# Minibinder variants against the phosphocarrier protein HPr

Target, bacterial phosphocarrier protein HPr: MIERELTVTNQLGLHARATARLVQLLSGYGCSATLAAKGREVNAKSIMGVMLLAAGRGTKVLLRVDGEDEQACADAVAALFERGFDENP

Starting binder: SREEEEAVGLVPPADQPRQRRLYRIGKRLERRFFELAAQGFTYDSPEVEELLDKFDIVVDIMIAIMNQ

Computed backbone of the complex, before any changes:
């Protein structure tokens, strides 16, 4: 199990398009994944769950991944956040 | 996934029918997204763009109600 703190850096935050990219990325990994922010923890493979975190630009989220491919998964998710979901900062 | 979301308090209470209707709409959009993903899609396709726009509208309304 890996925990990693990530920061939302794109202007629109975890809106529908950014969340869809995250969920699509995670669909290629077998590990379980959760995101936590603002006192809530959600299944990171759920578009509705992630969007309802209302994580805007500047929000720190905690990624928790657990499974055989957890390191590769954590690295891929972190890279996506670092790129700002390929959206404007 | 609904049972999981109920456990973490994402599903609106039964006595809030407007919020529950919005939640059901969002879940329908989510199901459609996974259907399109299984078929292979691009984020440039008009159907995917329209779906994501509807997602934003529905969830933005839900969040606004939650913050009242």
């Amino acid at each position: 199990m890996i925990e990693r703190e990530l920061t939302v850096t794109n202007q629109l935050g975890l809106h529908a398009r950014a969340t869809a990219r995250l969920v699509q990325l995670l669909s290629g990994y077998g590990c379980s994944a959760t995101l936590a922010a603002k006192g809530r923890e959600v299944n990171a493979k759920s578009i509705m769950g992630v969007m309802l975190l209302a994580a805007g630009r500047g929000t720190k989220v905690l990624l928790r991944v657990d499974g055989e491919d957890e390191q590769a998964c954590a690295d891929a998710v972190a890279a996506l956040f670092e790129r700002g979901f390929d959206e404007n900062p | 996934s609904r049972e999981e979301e109920e456990a973490v308090g994402l599903v609106p209470p039964a006595d809030q029918p407007r919020q529950r209707r919005l939640y059901r709409i969002g879940k329908r959009l989510e199901r459609r997204f996974f259907e399109l993903a299984a078929q292979g899609f691009t984020y440039d396709s008009p159907e995917v763009e329209e779906l994501l726009d509807k997602f934003d509208i529905v969830v933005d309304i839900m969040i606004a109600i939650m913050n009242q």

Structures and binding effects alike are evaluated in silico, not measured.

## The surface around target Ala20 and Ile47

The first candidate carries F55L in binder helix 3, where Phe55 rests against target Ile47, Met48 and Met51. With this replacement, the binder ends up with better predicted binding, and the candidate becomes the parent for further changes. Leu55 touches target Ala16 and Met51, while binder Phe33 and Phe34 reach target Gln24 and Ile47, respectively. The smaller side chain may let helix 2 settle more snugly.

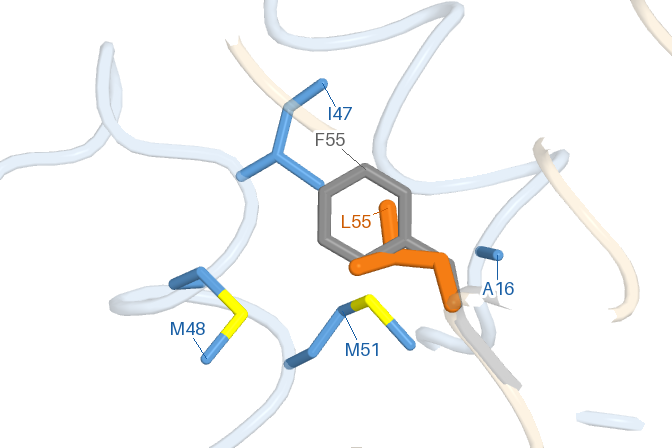
F55L with target Ala16, Ile47, Met48 and Met51, the old side chain in gray, the new in orange and the target residues in blue. Only one of the repeated predictions is pictured each time, with dashes for its possible hydrogen bonds; some don't hold up in repeat predictions, and the text doesn't count them.

L52F enlarges a helix 3 residue that lies against target Ala16 and Arg17. It renders the binder neither more nor less potent in the prediction, so the parent stays. Phe52 keeps those neighbors and adds target Ala20, suggesting that leucine already covers the spot adequately.

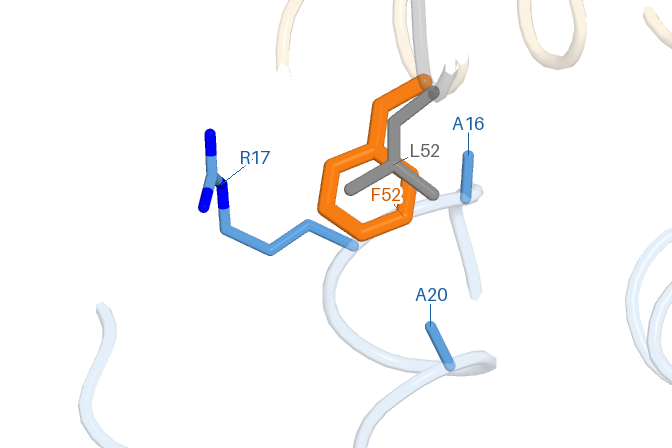
L52F with target Ala16, Arg17 and Ala20.

F34Q puts an amide in place of a helix 2 ring that contacts target Val23 and Ile47. The predicted binding verdict is steady, and Phe34 is retained. Gln34 has no lasting contact with the target, so the ring seems dispensable.

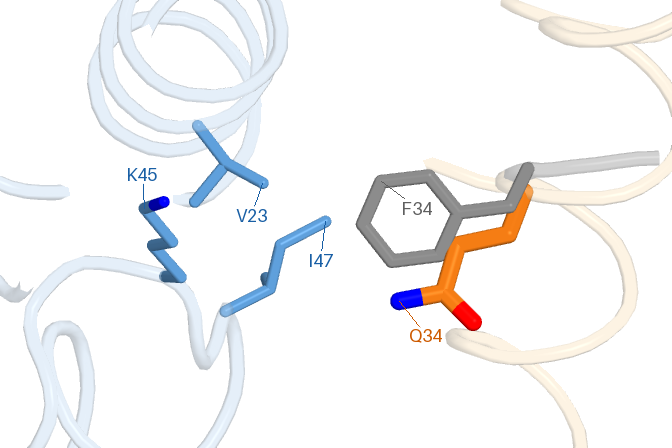
F34Q with target Val23, Lys45 and Ile47.

E30Y replaces a helix 2 glutamate that leans on target Ile47 and hydrogen-bonds to the backbone of target Met48. The binder ends up with far worse predicted binding. Tyr30 still touches Ile47 but loses the hydrogen bond, and several helix 1 contacts also disappear. A bulky phenol probably cannot stand in for a carboxylate accepting a bond from a backbone NH.

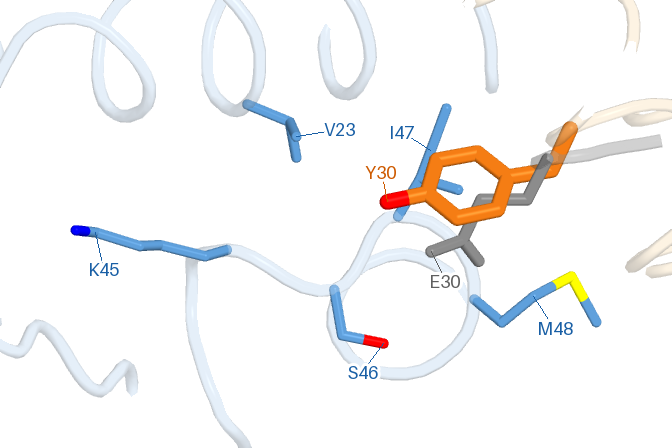
E30Y with target Val23, Lys45, Ser46, Ile47 and Met48.

F33L trims a helix 2 side chain that spans target Ala20, Gln24 and Ile47. This leaves predicted potency about level with the parent's, and the replacement is not kept. Leu33 only grazes Ile47. Binder Glu30 gains a hydrogen bond to that residue's backbone, which may offset the lost packing.

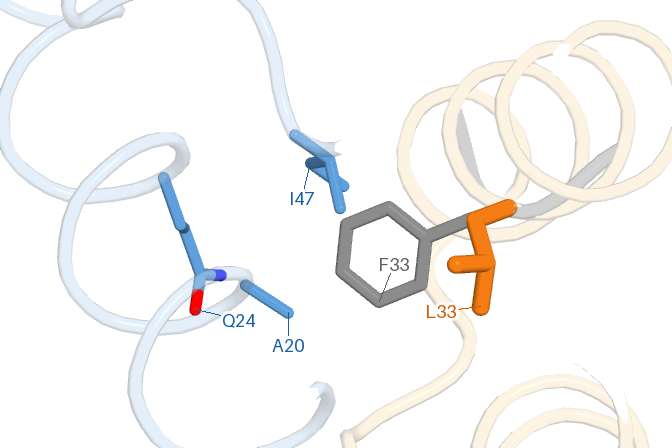
F33L with target Ala20, Gln24 and Ile47.

E30R reverses the charge of the binder glutamate beside target Ile47 and the Met48 backbone. The computed verdict is much worsened binding. Arg30 remains against Ile47 without the hydrogen bond, and no other contact changes. Arginine's side chain is a donor, which points to the missing acceptor as the likely cause.

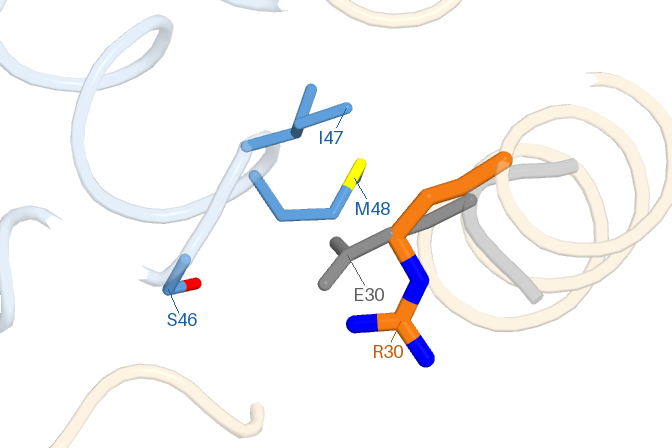
E30R with target Ser46, Ile47 and Met48.

## The flanks at target Leu52, Arg40 and Arg17

A7I enlarges a helix 1 alanine that has no stable contact with the target. The binder ends up binding better in the prediction, and this candidate, carrying F55L and A7I, becomes the parent. Ile7 meets target Leu52, as does binder Val59. Helix 1 also trades contacts: binder Glu3 takes over from Glu5 in bonding to target Ser46, binder Glu4 releases target Asn43, and binder Leu10 moves from target Val42 to Arg40. Covering the nonpolar Leu52 side chain plausibly accounts for the gain.

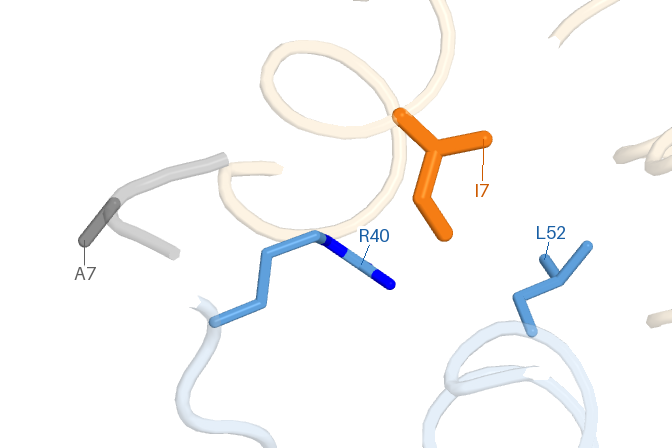
A7I with target Arg40 and Leu52, the old binder laid onto the new pose.

I7M offers target Leu52 a flexible, unbranched neighbor in place of isoleucine. It renders the binder no more or less potent as modelled, and Ile7 stays. Met7 also touches Leu52, so either nonpolar shape appears to serve.

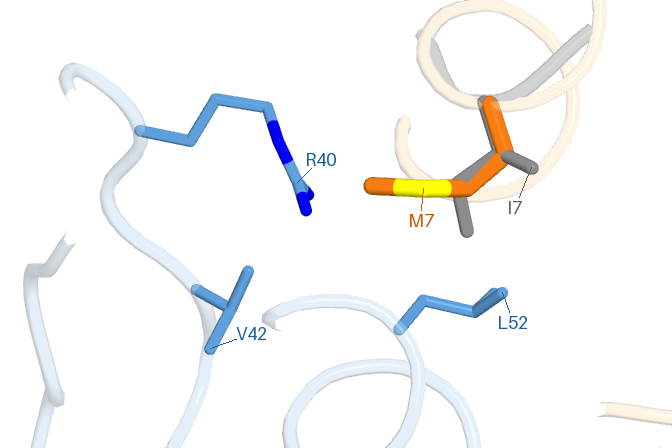
I7M with target Arg40, Val42 and Leu52.

E49Q neutralizes a helix 3 glutamate that just brushes target Arg17. The verdict on predicted binding is steady, leaving the parent unchanged. Gln49 lies against Arg17 and hydrogen-bonds to it, and binder Asp53 gains a salt bridge to the same arginine. These polar bonds may do little more than repay the cost of displacing water.

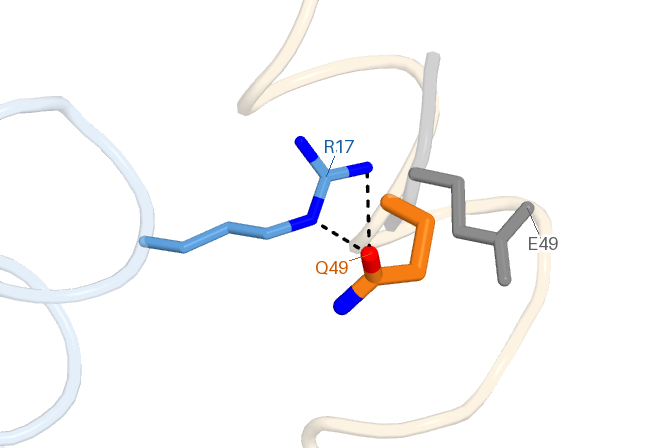
E49Q with target Arg17.

L10D places an acid in helix 1, where leucine rests on target Arg40. The binder is predicted to end up binding about as well as before, and Leu10 is kept. Despite its opposite charge, Asp10 forms no persistent contact with the arginine, and the leucine's contact seems to matter little.

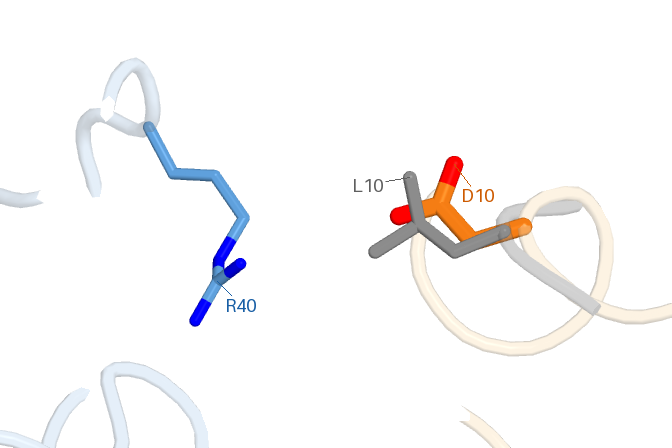
L10D with target Arg40.

## Binder helix 2 opposite target Met48

G26F adds a ring where binder Gly26 only skims target Met48. It renders the binder less potent in the prediction. Phe26 reaches target Ile47, Met48 and Met51, but binder Lys27 loses its packing with Met48, and binder Glu30 its packing with Ile47. The ring probably crowds a close approach between the proteins.

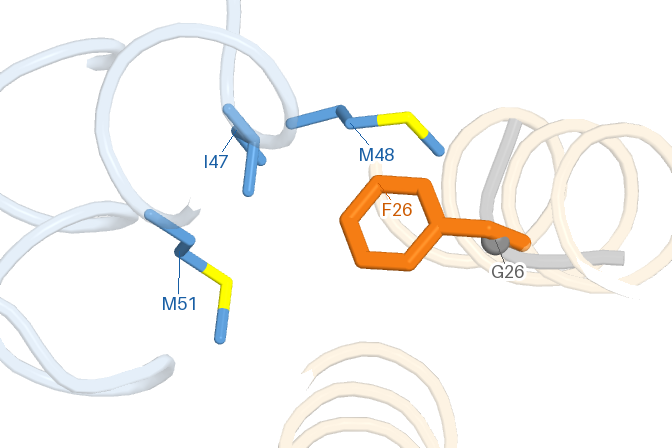
G26F with target Ile47, Met48 and Met51.

E30P replaces the glutamate that, in this parent, touches target Ile47 and bonds to the backbone of both Ile47 and Met48. The predicted verdict is worsened binding. Pro30 keeps the Ile47 contact without the hydrogen bonds, while binder Lys27 and Phe33 lose target Met48 and Ile47, respectively. The absent carboxylate is again the likely cause, and proline may also distort the helix.

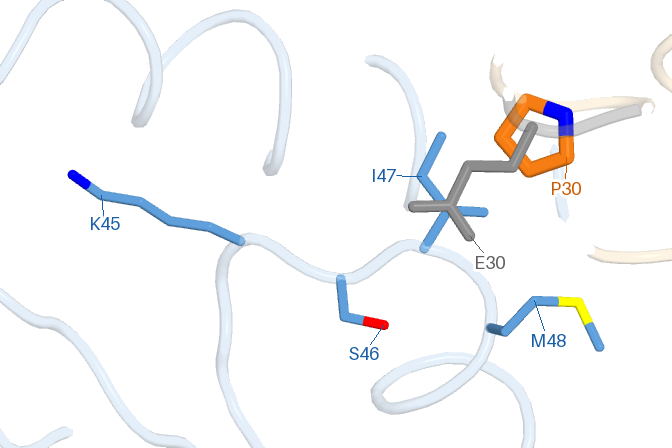
E30P with target Lys45, Ser46, Ile47 and Met48.

G26M puts a long, flexible side chain on the binder glycine bordering target Met48. Here the binder ends up with far worse computed binding. Met26 contacts Met48, but binder Tyr23 and Lys27 both lose hold of it. As with phenylalanine, added bulk seems to displace existing contacts, although the contacts do not clearly explain why methionine costs more.

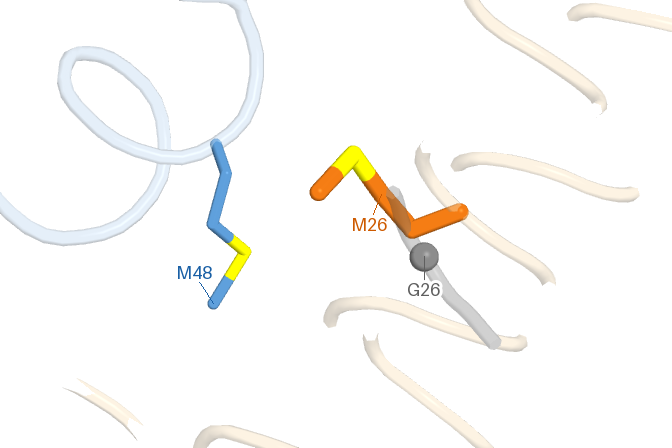
G26M with target Met48.

## The target helix from Arg17 to Gln24

Y43D changes a binder loop tyrosine that lies along target Arg21 and hydrogen-bonds to target Gln24 and the Ala20 backbone. It leaves the binder's expected potency about the same and is not carried forward. Asp43 forms salt bridges with target Arg17 and Arg21, and its backbone bonds to Arg17. Charge pairing apparently makes up for the tyrosine's contacts.

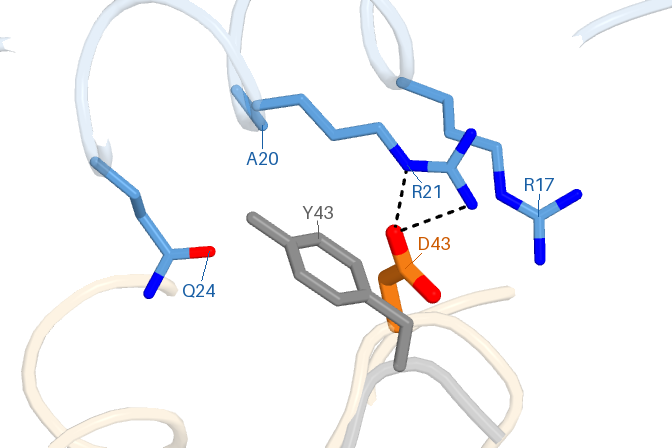
Y43D with target Arg17, Ala20, Arg21 and Gln24.

A37N introduces an amide in helix 2, where alanine scarcely reaches target Gln24. The modelled binding verdict is steady, so Ala37 remains. Asn37 hydrogen-bonds to Gln24, but both amides may be equally well satisfied by water.

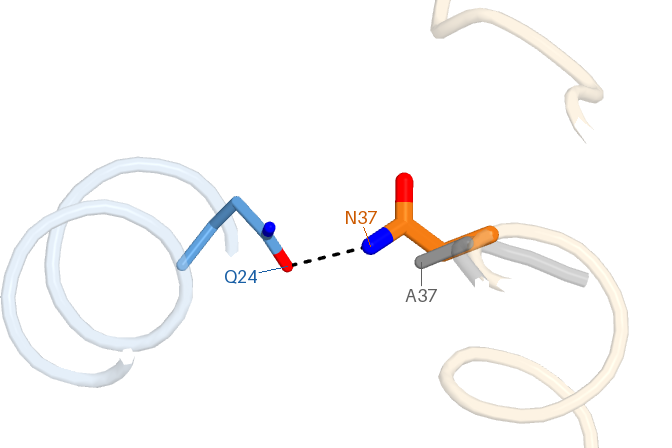
A37N with target Gln24.

F33T swaps the binder ring that covers target Ala20, Gln24 and Ile47 for a small polar side chain. The binder ends up with predicted binding much like the parent's, and the parent stands. Thr33 makes no consistent target contact. Together with F33L, this suggests that the ring contributes less than its reach implies.

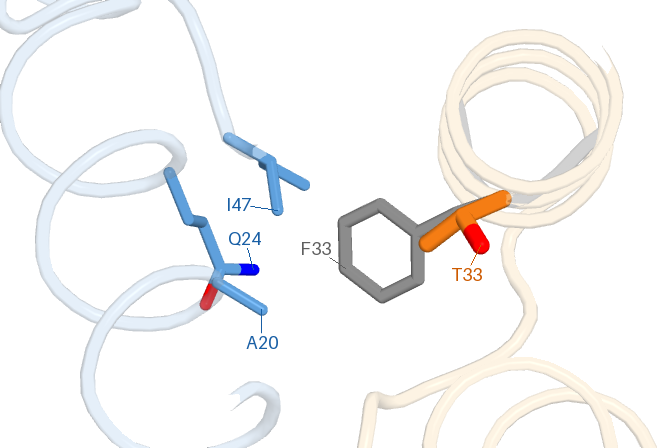
F33T with target Ala20, Gln24 and Ile47.

## The whole interface

The best design overall carries F55L and A7I. It is predicted to bind far better than the starting binder, with a confidently modelled interface.

Its sequence: SREEEEIVGLVPPADQPRQRRLYRIGKRLERRFFELAAQGFTYDSPEVEELLDKLDIVVDIMIAIMNQ

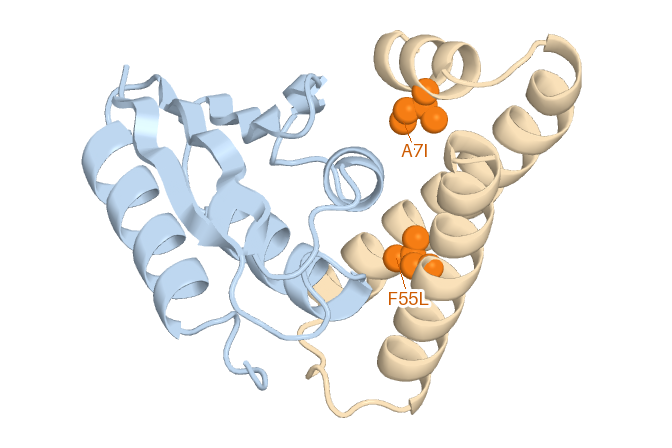
The final complex, with the target in pale blue, the binder in pale orange and the side chains from F55L and A7I as orange spheres.

## What HPr wants from a binder

The predictions favor a binder fitted closely to the target's nonpolar patch of Ile47, Met48, Met51 and Leu52. Binder position 30 calls for glutamate, which hydrogen-bonds to the backbone of that patch, and position 26 does best as glycine among the residues tried. Leucine is preferred to phenylalanine at binder position 55. At position 7, a nonpolar side chain long enough to reach target Leu52 is favored, whether isoleucine or methionine.

Binder positions 10, 33, 34, 37, 43, 49 and 52 tolerate the single replacements tried, and new polar bonds to target Arg17, Arg21 or Gln24 bring no clear predicted gain. The changes to avoid, according to the predictions, are removing the carboxylate at binder position 30 and adding bulk at position 26, even when that bulk makes contacts of its own.